Mutating a nanobody against a CENP-V/GFA domain-containing protein

The target is a CENP-V/GFA domain-containing protein: MGEEYKVCCDCGSVEATMYGVPRVTGICHCSDCRELRQVPFFQVVAYEEPNLKLTKGEDNVMGFQHPTKRMKRIFCKSCGETIYSTNGMNWKIVSQLLVKKSNDNELPEIMKPRAHFFYSSRVIDVNDNLPGKD

The starting binder is a nanobody, numbered sequentially along its chain: QVQLQESGGGLVQAGGSLRLSCAASGSISSLLLMDWDRQAPGKQRELVATIYSNDNILYADSVKGRFTISRDNAKNTVYLQMNSLKPEDTAVYYCNAFKYDDGHRLIRYWGQGTQVTVSS

Predicted complex (target, then binder):
Amino acid sequence: MGEEYKVCCDCGSVEATMYGVPRVTGICHCSDCRELRQVPFFQVVAYEEPNLKLTKGEDNVMGFQHPTKRMKRIFCKSCGETIYSTNGMNWKIVSQLLVKKSNDNELPEIMKPRAHFFYSSRVIDVNDNLPGKD
Amino acid sequence: QVQLQESGGGLVQAGGSLRLSCAASGSISSLLLMDWDRQAPGKQRELVATIYSNDNILYADSVKGRFTISRDNAKNTVYLQMNSLKPEDTAVYYCNAFKYDDGHRLIRYWGQGTQVTVSS
């Protein structure tokens, strides 16, 4: 039996539960993440689809399917906070910062960043010892 | 084109040990990570342990302290040492590898799996 981890939106009306160990954790530099989130990189915790479920407020979310990307963003209708997004590998992806905020400003050890993804698409250099920089 | 070959599965009594091996070959430069999943009959596949190319390691809580993942870079082989085995560890164990494809996609490669059966 694996552990459960929860995230919630700012207003508290939507909650998601992640089951067990994430498939990957790290820092995504792909243009899709940067464009959809309007950030220079996006810190991710990725689960395969069955291992993340909305467990509170599932009727209080909306989705935005980008018209030209395979990503869909799921967010709270009340406060607008993104709970997770999807990708073409059938994963559900949560912001590491949302995890941290939802857990007393502590990021669980299993969710700490462990690699860079798509570093060749970066818009800023990150000076750390994580793999994936090519 | 990455090929993964698992070995080391078998039948063992509870409390015993097994060592699984996963040898990687082909275009294996720039592999980002390798990991082990398992799937018991009628259950969802679960991630057991991960090793990144810089030796960062992650374990599922259910195996922490009992299983150890390691890598031999000279042989391009990842191992899963499984100690203090329990009947609940009975599953097919799959090796996975993840690599970039230059086209900005992360590609997952997996083996055929190796059966581990733990009798009580």

Every structure and binding outcome described here is a computational prediction, not a measurement.

Round 1 combines L33Y, S53V and F98Y. The binder's L33 in CDR1 and S53 in CDR2 graze target V24 and P131, respectively, while F98 in CDR3 rests against target R23 and W91. Together, the mutations are predicted to make the binder far inferior to the starting design. No reliable bound arrangement emerges, so the blame cannot be assigned, and all three are dropped.

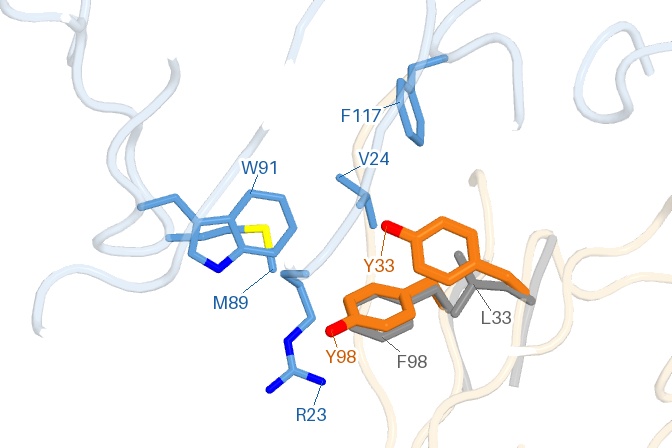
F98Y and L33Y are laid onto the earlier pose near target R23, V24 and W91, with old side chains gray, new ones orange and target residues blue. These views use one predicted model apiece and draw its polar contacts as dashes; the text follows the consensus of the predictions, so the two can differ.

Round 2 tries Y100F in CDR3. The tyrosine lies against target F117 and F118 and hydrogen-bonds to the backbone of target H116 and F117. In the prediction, the variant engages the target more strongly than the starting design, and Y100F is kept.

Phenylalanine preserves the aromatic packing without the tyrosine's hydrogen bonds. Elsewhere, binder Y52 gains a hydrogen bond to the target backbone at T25, as do binder N54 and N56 at R114, while binder L32 and H104 lose some contacts. Removing the hydroxyl may let the nanobody settle in a way that suits CDR2.

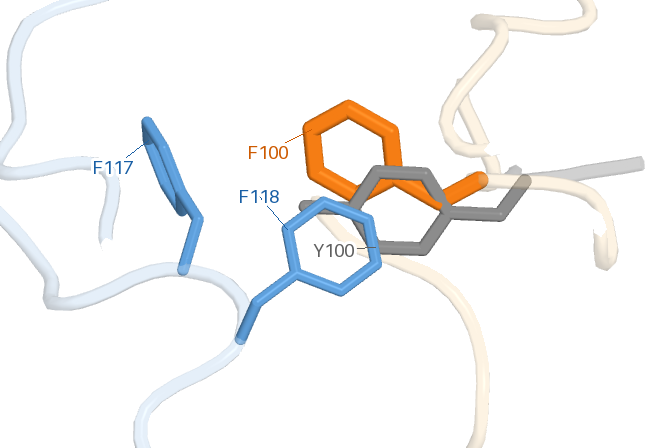
Y100F is shown beside target F117 and F118, with the old binder laid onto the new pose.

Round 3 makes N54D in CDR2, where the asparagine sits against target P131 and hydrogen-bonds to the backbone of target R114 and P131. Predicted binding deteriorates sharply versus the best design so far. Aspartate still touches P131, but the position's hydrogen bonds vanish, along with those from binder Y52 and N56 to the target backbone. A likely reason is that aspartate cannot donate a hydrogen bond and brings negative charge toward backbone oxygens.

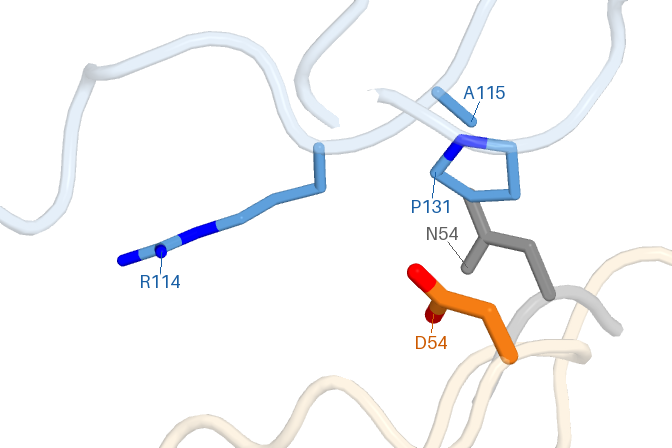
N54D is shown with target R114, A115 and P131.

Round 4 tests Y52H in CDR2. The tyrosine leans on target R114 and A115 and hydrogen-bonds to the backbone of target T25. The modelled complex is likely much looser than with the best design so far. The variant cannot be placed with confidence; perhaps histidine is too short to bridge the same residues.

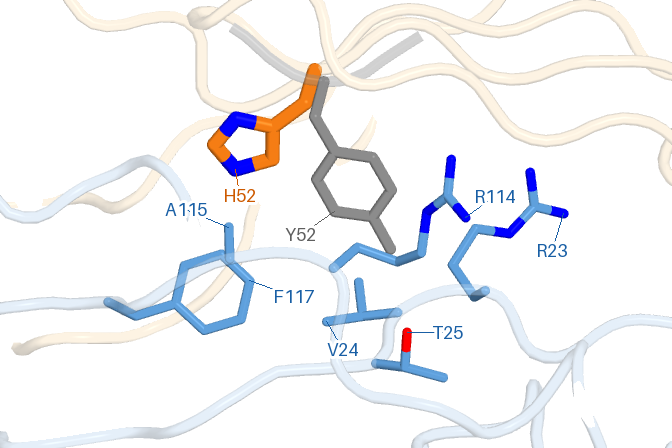
Y52H is shown with target T25, R114 and A115.

Round 5 introduces L58F, at a CDR2 leucine nestled against target V21, I110 and R114. With L58F in place, the binder is predicted to fall far short of the best design so far. The ring touches the same residues, but binder Y52 and N54 lose their hydrogen bonds to target T25 and R114, and binder N56 no longer rests on R114. The extra bulk may nudge CDR2 out of position.

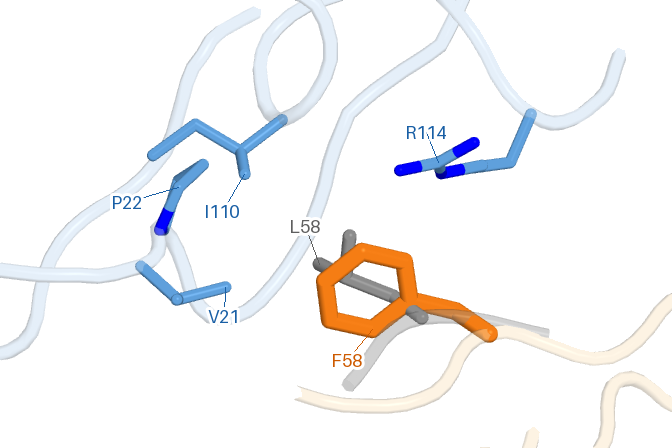
L58F is shown among target V21, I110 and R114.

Round 6 tries N54F, replacing the asparagine that bonds to the target backbone at R114 and P131. One would expect this variant to bind more weakly than the best design so far. The ring lies against target P131 and G132, and binder L106 picks up target M89, but the asparagine's hydrogen bonds are gone. Added packing without added charge may explain why this costs less than aspartate does.

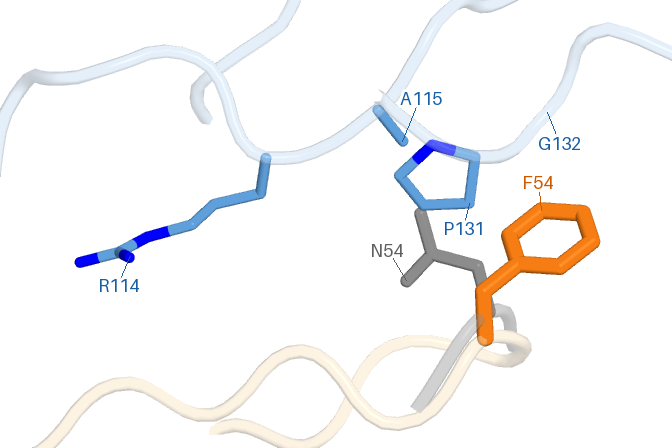
N54F is shown with target R114, P131 and G132.

Round 7 combines D35N, N96Q and F100W. Binder D35 in CDR1 forms a salt bridge with target R23, binder N96 in CDR3 only brushes that arginine, and binder F100 sits on target F117 and F118. The set is predicted to make the binder inferior to the best design so far.

The salt bridge disappears, glutamine stays marginal, and tryptophan keeps the same aromatic partners. Binder F98 gains contact with target M89, while binder N54 loses its bond to target R114. No single mutation can be held responsible.

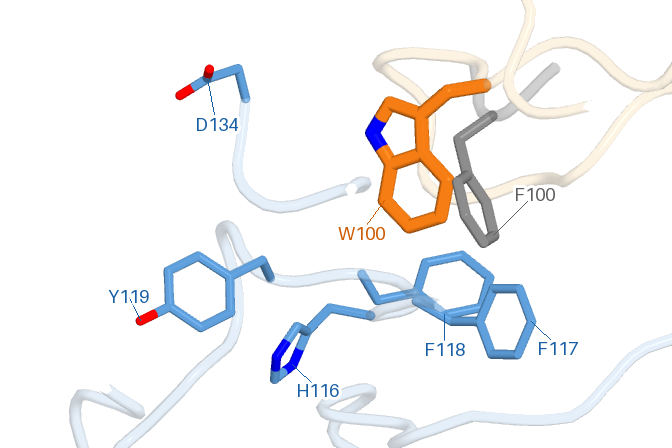
F100W is shown near target H116, F117 and F118, with the old binder laid onto the new pose.

Round 8 makes Y52R, at the tyrosine spanning target T25, R114 and A115. The variant is computed to engage the target far less strongly than the best design so far. Its placement is too uncertain to read contacts from, though losing the ring and putting a positive charge near target R114 could both hurt.

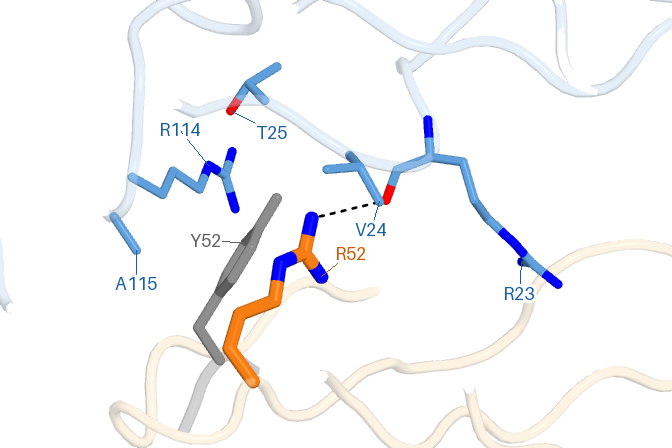
Y52R is shown with target R23, T25, R114 and A115.

Round 9 tests Y52L, exchanging the same tyrosine, with its bond to target T25, for an aliphatic side chain. Predicted binding drops steeply versus the best design so far, and again no dependable complex emerges. Hydrophobic character alone seems insufficient here, which suggests that the tyrosine's reach, ring or hydroxyl matters.

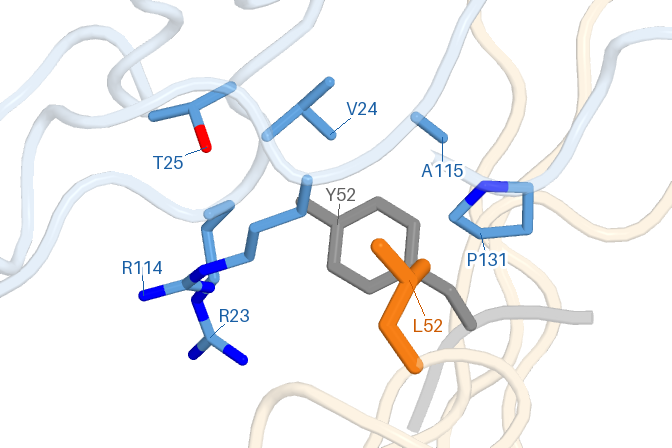
Y52L is shown with target T25, R114, A115 and P131.

Round 10 introduces H104R in CDR3, where the histidine touches target C30 and F118. The modelled complex is likely tighter than with the best design so far, and H104R is carried forward alongside Y100F.

The arginine hydrogen-bonds to target S31. Binder L32 regains target A115 and P131, and binder L33 settles against target V24, although binder N54 and N56 lose their bonds to the backbone of target R114. The benefit may come from the new polar contact, a closer CDR1 fit, or both.

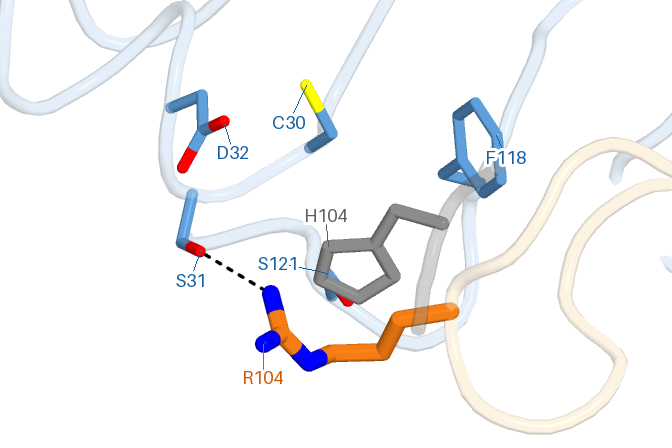
H104R is shown with target C30, S31 and F118.

Round 11 tries L106F, at a CDR3 leucine resting on target M89 and W91. With this mutation, the binder is predicted to underperform the best design so far. Phenylalanine keeps those partners, but binder L33 loses its packing against target V24, and binder R105 comes near the similarly charged target R70. The larger side chain may shift the binder unfavorably.

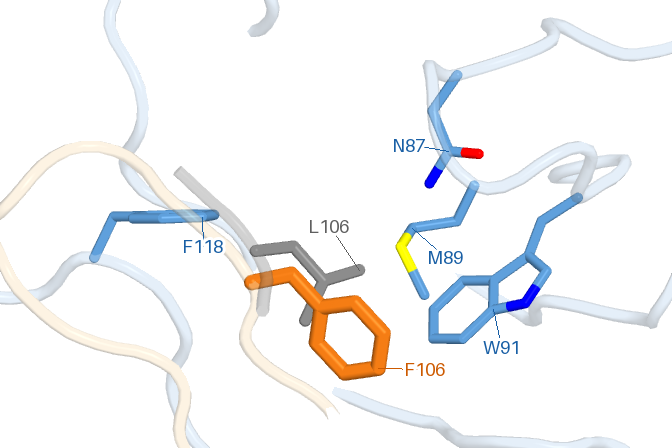
L106F is shown beside target M89 and W91.

Round 12 combines D35S, Y59H and F98Y. Binder D35 forms a salt bridge with target R23, binder Y59 in CDR2 skims target V21, and binder F98 lies against target R23 and W91. One would expect this variant to bind more tightly than the best design so far, and all three mutations are kept.

Serine gives up the salt bridge and histidine remains peripheral, while tyrosine retains the ring's packing and adds a hydrogen bond to R23. In the binder's framework, R45 gains a salt bridge with target E48, though it also nears target R23, and D61 bonds to the backbone of target E3. Reorganized contacts around R23 are a plausible explanation, but the mutations' contributions cannot be separated.

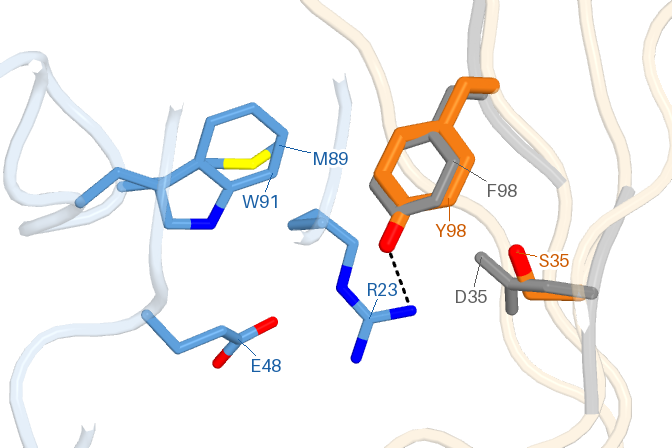
F98Y and D35S are shown with target R23, E48, M89 and W91.

Round 13 brings together Y52N, R104L and L106H. Binder Y52 still spans target T25, R114 and A115, binder R104 now only grazes target F118 and S121, and binder L106 covers target M89 and W91. The mutations are predicted to leave the binder far inferior to the best design so far. There is no trustworthy pose to inspect. The result fits the earlier Y52 replacements, although the other mutations may contribute.

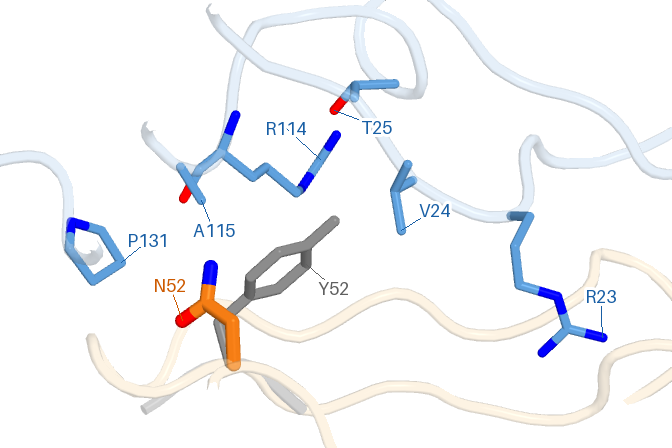
Y52N is laid onto the earlier pose near target T25, R114 and A115.

Round 14 makes L32R in CDR1, where the leucine sits against target A115, F117 and P131. In the prediction, the variant engages the target much less strongly than the best design so far. Arginine touches target F117 and G132 but leaves A115 and P131, and binder N56 loses a hydrogen bond to target R114. A long, charged side chain probably suits this nonpolar patch poorly.

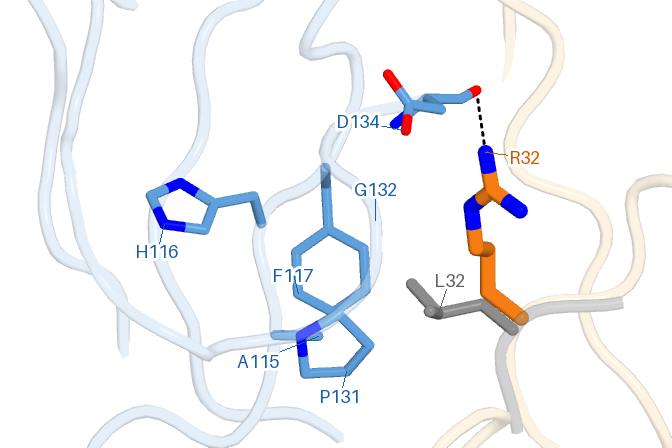
L32R is shown with target A115, F117, P131 and G132.

Round 15 combines Y52D, D101T and L106I. Binder Y52 contacts target T25, R114 and A115, and binder L106 contacts target M89 and W91. Binder D101 in CDR3 rests on target F118 and hydrogen-bonds to the backbone of target Y119. Predicted binding deteriorates greatly versus the best design so far, with no convincing bound arrangement. Losing the tyrosine is a reasonable suspect, but its effect is not isolated here.

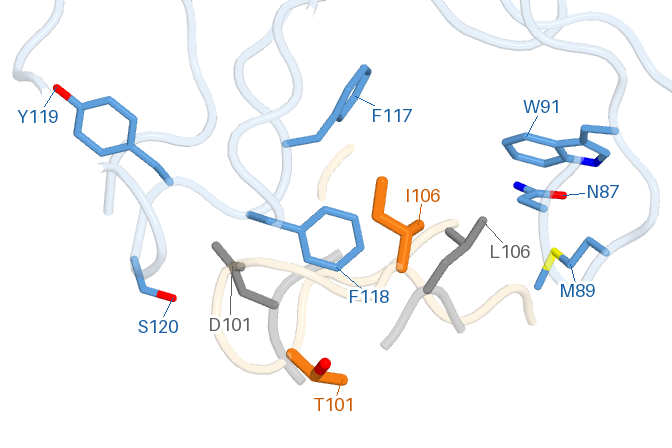
L106I and D101T are laid onto the earlier pose near target M89, W91, F118 and Y119.

Round 16 tests L33M, at the CDR1 leucine touching target V24. The modelled complex is likely looser than with the best design so far. Methionine keeps that contact, while binder D101 loses its packing against target F118. The local contacts do not explain the decline.

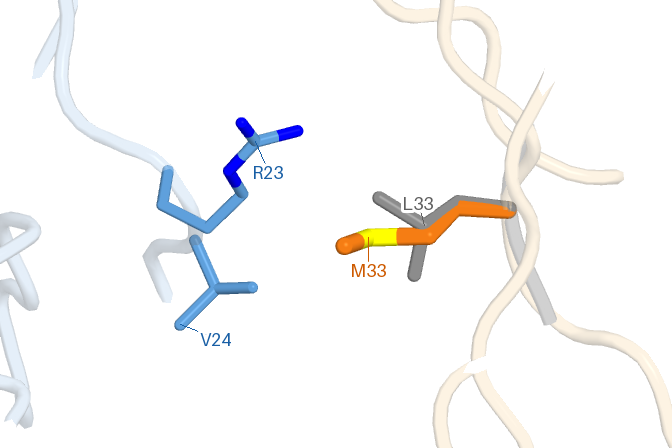
L33M is shown beside target R23 and V24.

Round 17 tries L32F, replacing the leucine that meets target A115, F117 and P131. With L32F in place, the binder is predicted to trail the best design so far by a wide margin. The ring retains only F117. Binder Y98 gains target M89, but binder D101 loses its packing on target F118, and binder R105 approaches target R70. Since arginine and phenylalanine both lose A115 and P131, leucine's size and shape probably matter as well as its hydrophobicity.

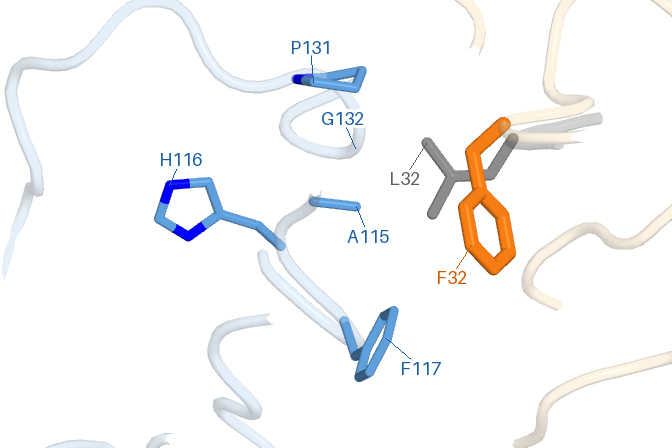
L32F is shown with target A115, F117 and P131.

The best design overall comes from round 12. It carries D35S, Y59H, F98Y, Y100F and H104R, has a confidently modelled interface, and is predicted to bind far better than the starting design.

Its sequence is: QVQLQESGGGLVQAGGSLRLSCAASGSISSLLLMSWDRQAPGKQRELVATIYSNDNILHADSVKGRFTISRDNAKNTVYLQMNSLKPEDTAVYYCNAYKFDDGRRLIRYWGQGTQVTVSS

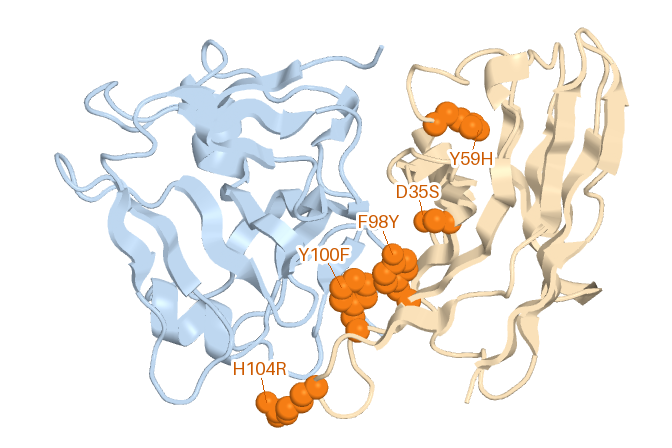
The final complex shows the target in pale blue and the binder in pale orange, with side chains that differ from the start as orange spheres.

Against this target, the predictions favor a tyrosine at binder position 52, where it can lie on target R114 and A115 and bond to the backbone of target T25. Every variant lacking it fares far worse. They also favor leucines at the nonpolar contacts: binder L32 on target A115, F117 and P131, L33 on target V24, L58 on target V21 and I110, and L106 on target M89 and W91. Phenylalanine is preferred over tyrosine at binder position 100, against target F117 and F118. Asparagine is preferred at binder position 54 and arginine at 104, although the hydrogen bonds they make along the way do not persist in the final model.

Around target R23, the favored design offers ring packing and a hydrogen bond from binder Y98, a hydrogen bond from N96 and a salt bridge from D37, while binder R45 and R108 pair with target E48. Support for binder Y98 comes only in combination with S35 and H59. The predictions argue against phenylalanine at binder positions 32, 54, 58 and 106, methionine at 33, arginine at 32 and aspartate at 54. A replacement can keep all its own target neighbors and still weaken predicted binding, so the contacts elsewhere in the interface deserve as much attention as those at the mutated site.